# Side-chain changes in a minibinder against a Nudix hydrolase

The target was a Nudix hydrolase domain-containing protein from the Patescibacteria group, possibly represented by a single domain.

Target sequence: MKPVKNIEIILRAIIVNSDKILLCVSNDQPPIHYLPGGHLEYGETLEECLKREIKEEVGAVVKTSRFMETFENFFKWRGENHHEINLLYEVTLKTVNPEKIKCQESHISITWLAVSAIPKSRLLPASIHQYLIKYFNH

The site spanned several strands, their surrounding loops and a helical stretch. It was faced by a 63-residue minibinder that made most of its contacts through two helices.

Starting binder sequence: DLARQQRQLKSAPSQAWNLMELRAEERGGGTEDEISAAAEDYLREYYPQFYDENGELLPQFEQ

Modelled complex:
């Protein structure tokens, strides 16, 4: 029986406070910046996924969320083609105190980056990076 | 713990691919096979916990 190829749904959150955006940073060299979020799992709603991922990666509670845009990403891994749809959300948190925000993932950290620094950052995927540059540049 | 690591591995290949694709574009392009191979090398270097001593994915991380 042939395996069924899946389309993966990824939720990503834009979280801004005082002209800074919240990013996950991998421990890679050089580091990679990306929006917090993750894969939609079977049986959960988009809202449930967003709340779960933010709690897991940021340690925070979502206050509001608003859908913004979709982006597709295609890549090849171990001989297989992969198809991702990224759903981008504007998110506010019940608390934004940086000292109370921490990630439980050992190879990932979180940082607040000035929105003015986004153009020169290594934010991926490139489609989201370009969207954010435009979004914050008016 | 294992389930959390398996979720981490879901994201890492896409991130590696996006980085290697950007690097390939800076050099005038590359084939998908070249980008995929570079992404695999990147993962072996930065996520060695997913691989055995021969550079193969550990069985608990295979699909």
């Amino acid at each position: 029986m042939k395996p069924v190829k899946n389309i993966e749904i990824i939720l990503r959150a834009i979280i801004v406070n005082s002209d800074k955006i919240l990013l996950c940073v991998s421990n890679d060299q050089p580091p990679i910046h990306y929006l917090p979020g993750g894969h939609l799992e079977y049986g959960e709603t988009l809202e449930e996924c967003l709340k779960r991922e933010i709690k897991e990666e940021v340690g925070a509670v979502v206050k509001t969320s608003r859908f913004m845009e979709t982006f597709e990403n295609f890549f090849k891994w171990r001989g297989e083609n992969h198809h991702e749809i990224n759903l981008l959300y504007e998110v506010t948190l019940k608390t934004v105190n940086p000292e109370k925000i921490k990630c439980q993932e050992s190879h990932i950290s979180i940082t607040w980056l000035a929105v003015s620094a986004i153009p020169k950052s290594r934010l991926l995927p490139a489609s989201i990076h370009q969207y954010l540059i435009k979004y914050f540049n008016h | 713990d294992l389930a959390r690591q398996q979720r981490q591995l879901k994201s890492a290949p896409s991130q590696a691919w996006n980085l290697m694709e950007l690097r390939a574009e800076e050099r005038g392009g590359g084939t998908e096979d070249e980008i995929s191979a570079a992404a695999e090398d990147y993962l072996r270097e930065y996520y060695p916990q997913f691989y055995d001593e021969n550079g193969e994915l550990l069985p608990q991380f295979e699909q």

Every structure and binding effect described here was a computational prediction, with nothing measured. In each round, a script made changes to the running best, initially the starting binder.

## Contacts along both helices

Round 1 introduced Q15N and Y42F, and predicted binding was essentially unchanged. In helix 1, the shorter Asn15 only grazed the target's Tyr34, against which glutamine had packed. In helix 2, Phe42 still lay against the target's Asp28 but lacked the hydroxyl to hydrogen-bond with it, suggesting that this bond was dispensable. Neither change was kept.

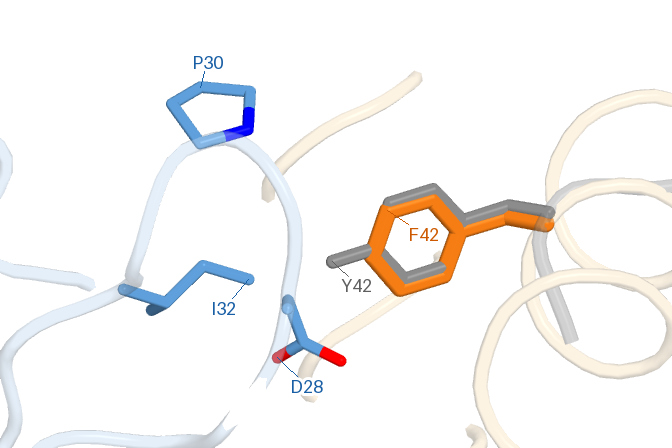
Y42F is shown near the target's Asp28, Pro30 and Ile32, with the old side chain gray, the new one orange and target residues blue. The close-ups each come from a single predicted structure, whose polar contacts are dashed; the discussion ignores those that don't recur across predictions.

The round 2 variant, with Q8Y, K10R, L43M and Y47E, underperformed in silico and was discarded. The binder's Gln8 had hydrogen-bonded to the target's Glu105 and, like Tyr47, rested on its His107. Lys10 and Leu43 had met the target's His39 and Trp77, respectively. The variant could not be placed reliably, leaving the cause unresolved.

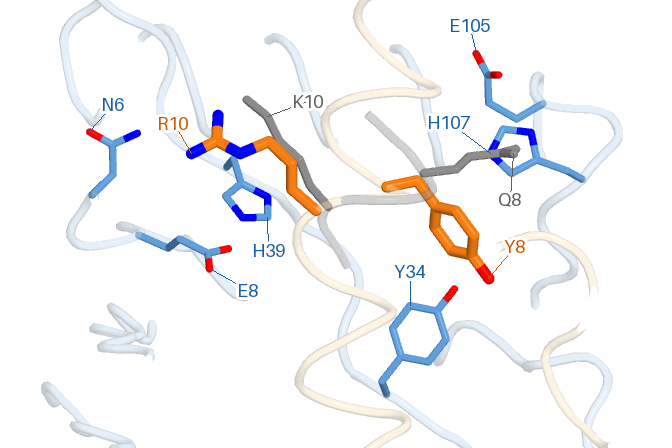
Q8Y and K10R are shown with the target's Tyr34, His39, Glu105 and His107.

R23Q, E32L and E40M gave a poorer predicted binder in round 3, and none was retained. They removed a positive charge beside the target's Arg122, an acid at the edge of the interface, and a glutamate lying on the target's Trp77. Any relief from repulsion was apparently insufficient, although the new contacts were uncertain.

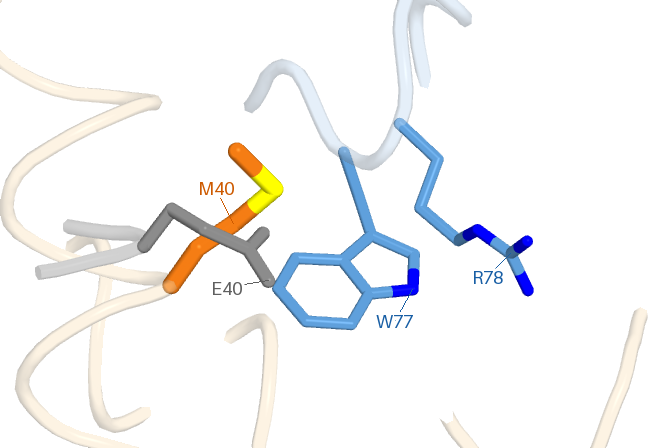
E40M is shown beside the target's Trp77 and Arg78.

In round 4, K10R and N18S left predicted binding about level, so the starting binder remained. Arg10 met the target's His39 as lysine had. Ser18 stayed against the target's Leu124 and Pro125 but lost the hydrogen bond to its Asn73, while the binder's Glu40 gained a salt bridge to the target's Arg78. These effects may have been minor or may have cancelled.

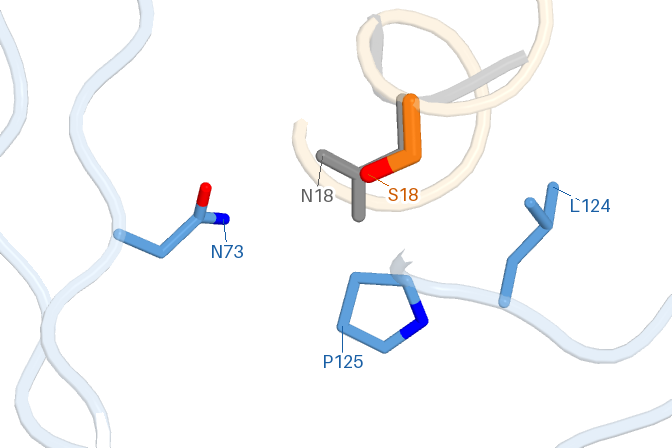
N18S is shown with the target's Asn73, Leu124 and Pro125.

Round 5 combined L19Q, D33L, S36T and Y46N, which reduced predicted binding and were dropped. The binder's Leu19 had sat on the target's hydrophobic Ile32 and Leu124, and Tyr46 on its Asp28. Asp33 and Ser36 had held the target's Lys76 by a salt bridge and a backbone hydrogen bond. No dependable pose emerged, but lost hydrophobic packing and charge pairing were plausible costs.

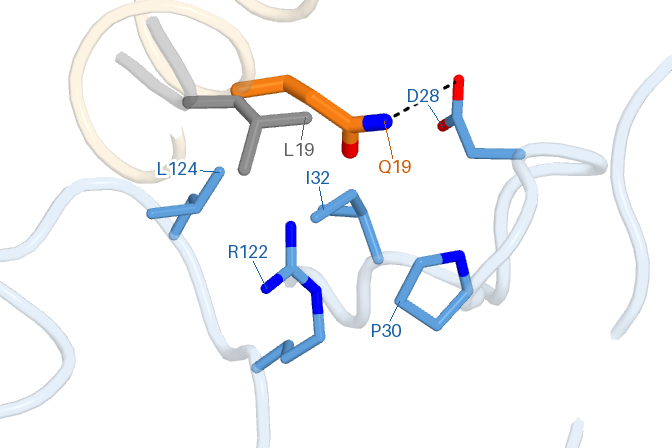
L19Q is shown near the target's Pro30, Ile32 and Leu124.

## The strands and the region around Glu105

With S14L, N18D, Y42W and Y46H, the round 6 variant was less likely to bind, by the model, and was set aside. The binder's Ser14 had hydrogen-bonded to the target's Asn73 and Glu84, which a leucine side chain cannot do. Asn18 had also bonded to Asn73, and both tyrosines had contacted the target's Asp28. An uncertain pose prevented these effects from being separated.

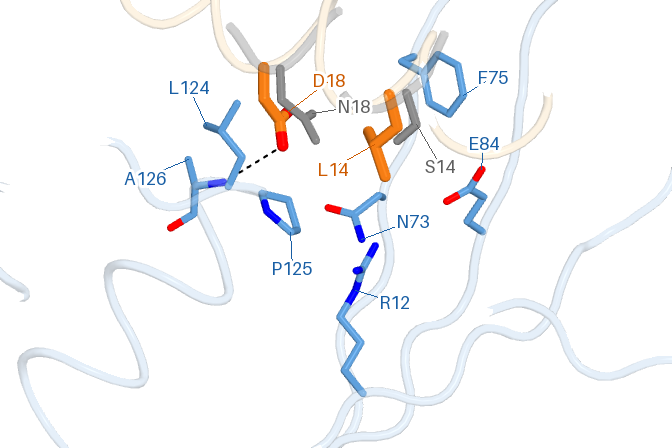
S14L and N18D are shown with the target's Asn73, Phe75, Glu84 and Leu124.

Round 7 made Q8L, S11D, P13K and Q15R, all in helix 1, and predicted binding improved. The binder's Leu8 packed against the target's Glu105 instead of hydrogen-bonding to it, while Arg15 formed a salt bridge with that glutamate and kept contact with the target's Tyr34. Asp11 gained a hydrogen bond to the target's His39, despite approaching its acidic Glu53 and Glu57. Lys13 retained the target's Trp77 but not Phe75. The new polar pairings may have helped, as may removing a proline from a helix. All four changes entered the running best.

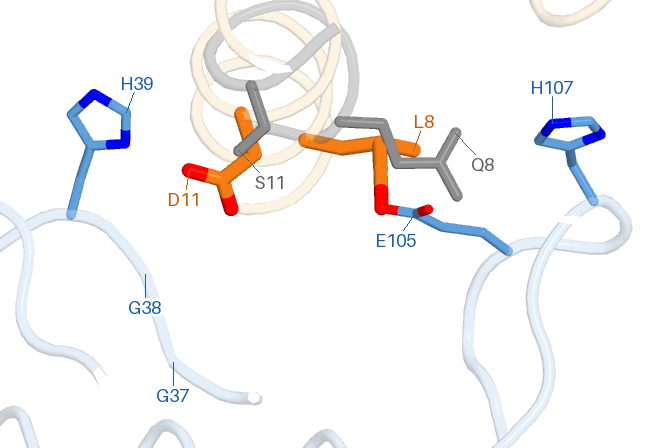
S11D and Q8L are shown with the target's His39, Glu105 and His107.

R4E, K10L, E26M and E56K sharply reduced predicted binding in round 8 and were rejected. The binder's Arg4 had hydrogen-bonded to the target's Gln104, Lys10 had rested on its His39, and Glu26 had paired with its Arg122. The binder's own Glu56 was peripheral. Reversing the charge at position 4, near target acids, could have been costly, but no trustworthy pose was obtained.

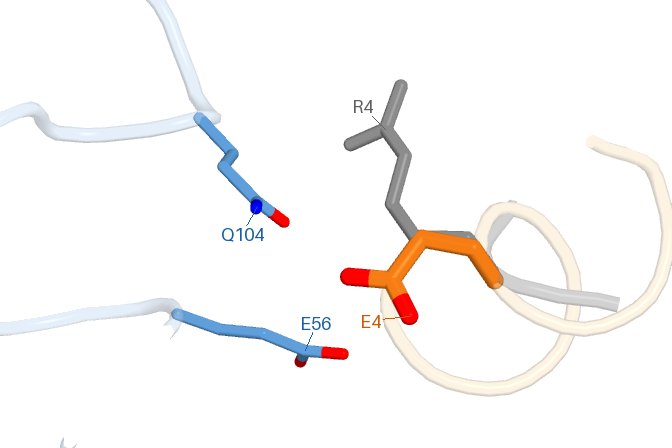
R4E is shown near the target's Glu56 and Gln104, with the variant overlaid on the earlier design's pose.

Round 9 tested E32G and A39S in helix 2, with no clear shift in predicted binding. Gly32 gave up a marginal contact with the target's Lys76, and Ser39 merely brushed its Trp77, on which alanine had packed. Renewed contacts from the binder's Lys13 and Ser14 to the target's Phe75 may have compensated. The running best stayed as it was.

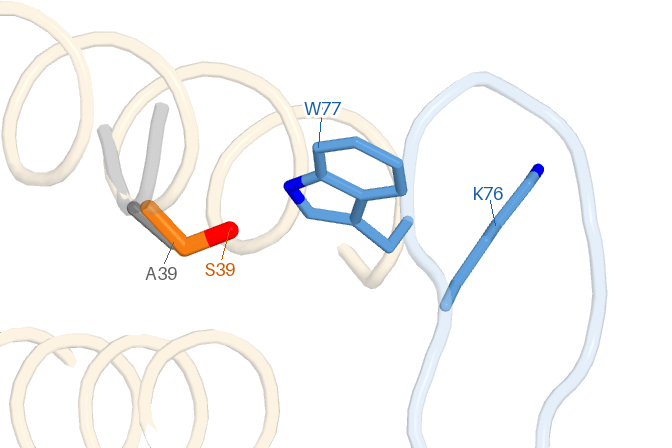
A39S is shown beside the target's Lys76 and Trp77.

## Charged patches and the loop around Asp28

The round 10 variant, carrying R7L, L22M, R23L and E40F, was a much poorer predicted binder and was discarded. The binder's Arg7 had formed a salt bridge with the target's Glu56, and Glu40 another with its Arg78. Positions 22 and 23 had lain near the target's Arg122. Hydrophobic replacements could not sustain those bridges, a possible explanation that the unreliable pose could not confirm.

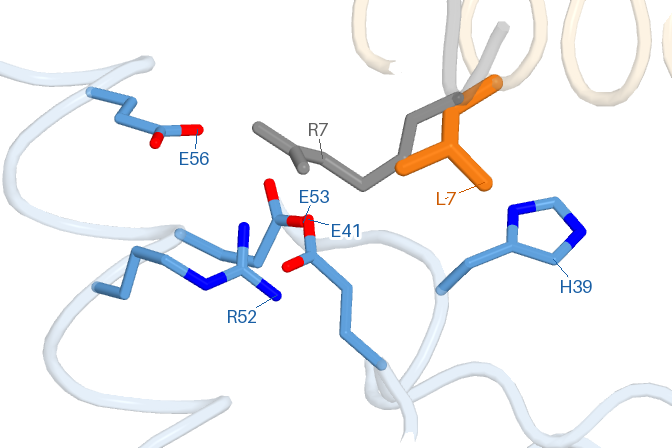
R7L is shown with the target's His39, Glu41, Arg52, Glu53 and Glu56.

In round 11, N18Q and Y42D greatly improved predicted binding, and both joined the running best. Gln18 packed against the target's Pro125, whereas asparagine had met its Leu124. Asp42 replaced an aromatic contact with a normally unfavorable like charge beside the target's Asp28, so local contacts did not explain the gain. Elsewhere, the binder's Arg4 and Arg7 gained salt bridges to the target's Glu105 and Glu53, respectively, hinting that helix 1 had settled differently.

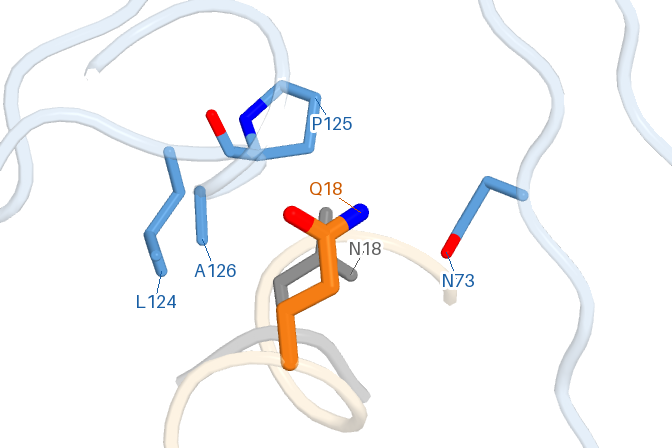
N18Q is shown with the target's Asn73, Leu124 and Pro125.

Round 12 brought K10R, K13I, R15Q and Y46H, and the variant underperformed by a wide margin in silico. Yet Arg10 added a salt bridge to the target's Glu41, Ile13 kept its Phe75 and Trp77, and Gln15 kept its Tyr34. His46 preserved the contacts with the target's Asn27, Asp28 and Gln29. The binder's Ser36 lost its bond to the target's Lys76 backbone, and Asp11 approached the target's acidic Glu57, but the contacts poorly explained so large a decline. Nothing was carried forward.

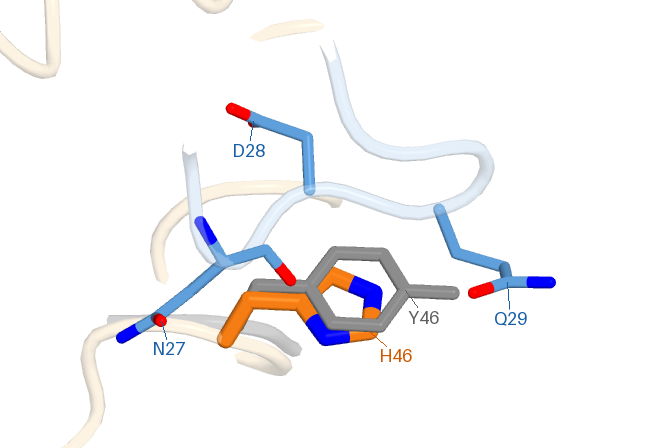
Y46H is shown against the target's Asn27, Asp28 and Gln29.

E40D and Y47N lowered predicted binding in round 13 and were not adopted. Asp40 kept the salt bridge to the target's Arg78 and added a hydrogen bond to its Trp77. In the loop after helix 2, the smaller Asn47 made no consistent contact, whereas tyrosine had packed against the target's Asn27 and bonded to its backbone. That lost reach seemed the likelier cause, though neither change was tested alone.

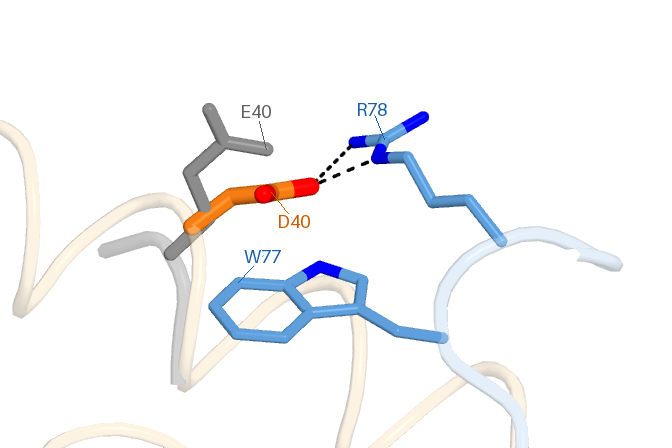
E40D is shown beside the target's Trp77 and Arg78.

The round 14 changes, R15K, Q18G, A39K and L43Q, made binding far less likely, by the model, and were abandoned. The binder's Arg15 and Gln18 had packed against the target's Tyr34 and Pro125, while Ala39 and Leu43 both met its Trp77. The pose was uncertain, but glycine can destabilize a helix, and lysine and glutamine may have suited the tryptophan poorly.

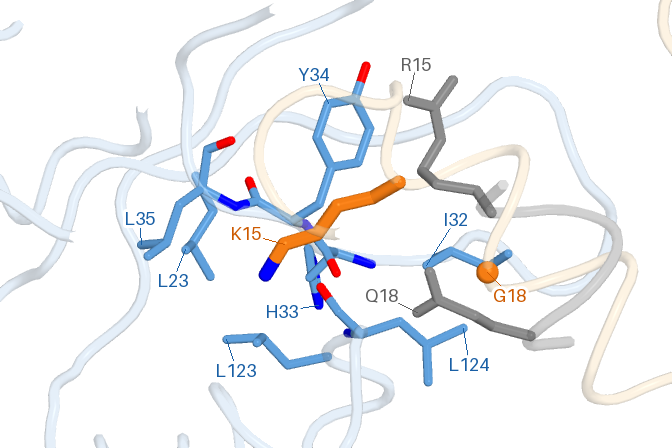
R15K and Q18G are shown near the target's Ile32, Tyr34 and Leu124, with the variant overlaid on the earlier design's pose.

## The two ends of helix 1

After A3R and R23F in round 15, predicted binding was about the same, and neither was kept. Arg3, like alanine, scarcely reached the target's Glu41. Phe23 packed against the target's Pro30 and removed the like charge beside its Arg122, which suggested that relieving this repulsion was not enough.

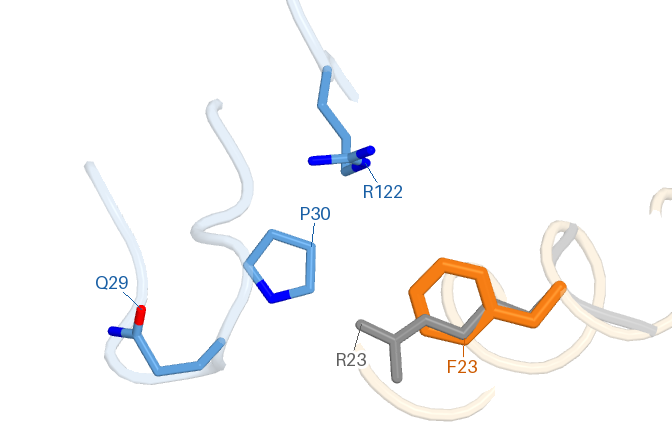
R23F is shown with the target's Gln29, Pro30 and Arg122.

Round 16 introduced A3K, Q5M and R23Y, and the variant outperformed the running best in silico. Lys3 remained marginal, but Met5 packed against the target's His107, which glutamine had only skimmed. Tyr23 hydrogen-bonded to the target's Arg122, an option phenylalanine lacked, and the binder's Leu22 gained packing on the target's Leu124. Any of these contacts could have contributed, and all three changes were kept.

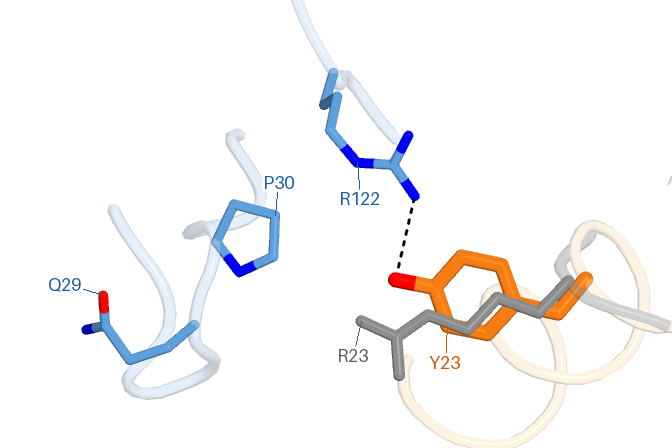
R23Y is shown with the target's Gln29, Pro30 and Arg122.

## The complete interface

The round 16 variant was the best overall, a far better predicted binder than the start, with a confidently modelled interface. It carried A3K, Q5M, Q8L, S11D, P13K, Q15R, N18Q, R23Y and Y42D.

Final binder sequence: DLKRMQRLLKDAKSRAWQLMELYAEERGGGTEDEISAAAEDDLREYYPQFYDENGELLPQFEQ

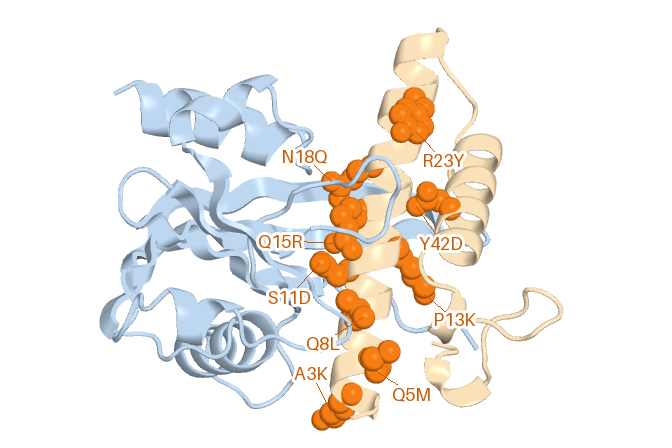
The whole final complex is shown with the target pale blue, the binder pale orange and side chains that differ from the start as orange spheres.

In helix 1, the predictions favored arginines at binder positions 4 and 7, facing the target's Glu105, Glu41, Glu53 and Glu56. They favored hydrophobic residues at 5 and 8 against the target's His107, and at 19 and 22 against its Leu124. Further contacts ran from the binder's Asp11 to the target's Arg12, Ser14 to Asn73 and Glu84, Arg15 to Tyr34, Trp17 to Phe75, Gln18 to Pro125, and Tyr23 to Arg122.

In helix 2 and the following loop, the predictions favored acids at binder positions 33 and 40 for the target's Lys76 and Arg78, with serine at 36 bonding to the Lys76 backbone. Nonpolar residues at 39 and 43 met the target's Trp77, and tyrosines at 46 and 47 met its Asn27 loop. Binder position 42 needed no aromatic ring.

Because changes always came in groups, these preferences remained inferences. The predictions argued against replacing salt-bridging residues with hydrophobic ones, reversing the charge at binder position 4, shortening its Tyr47, or making its hydrophobic contacts strongly polar.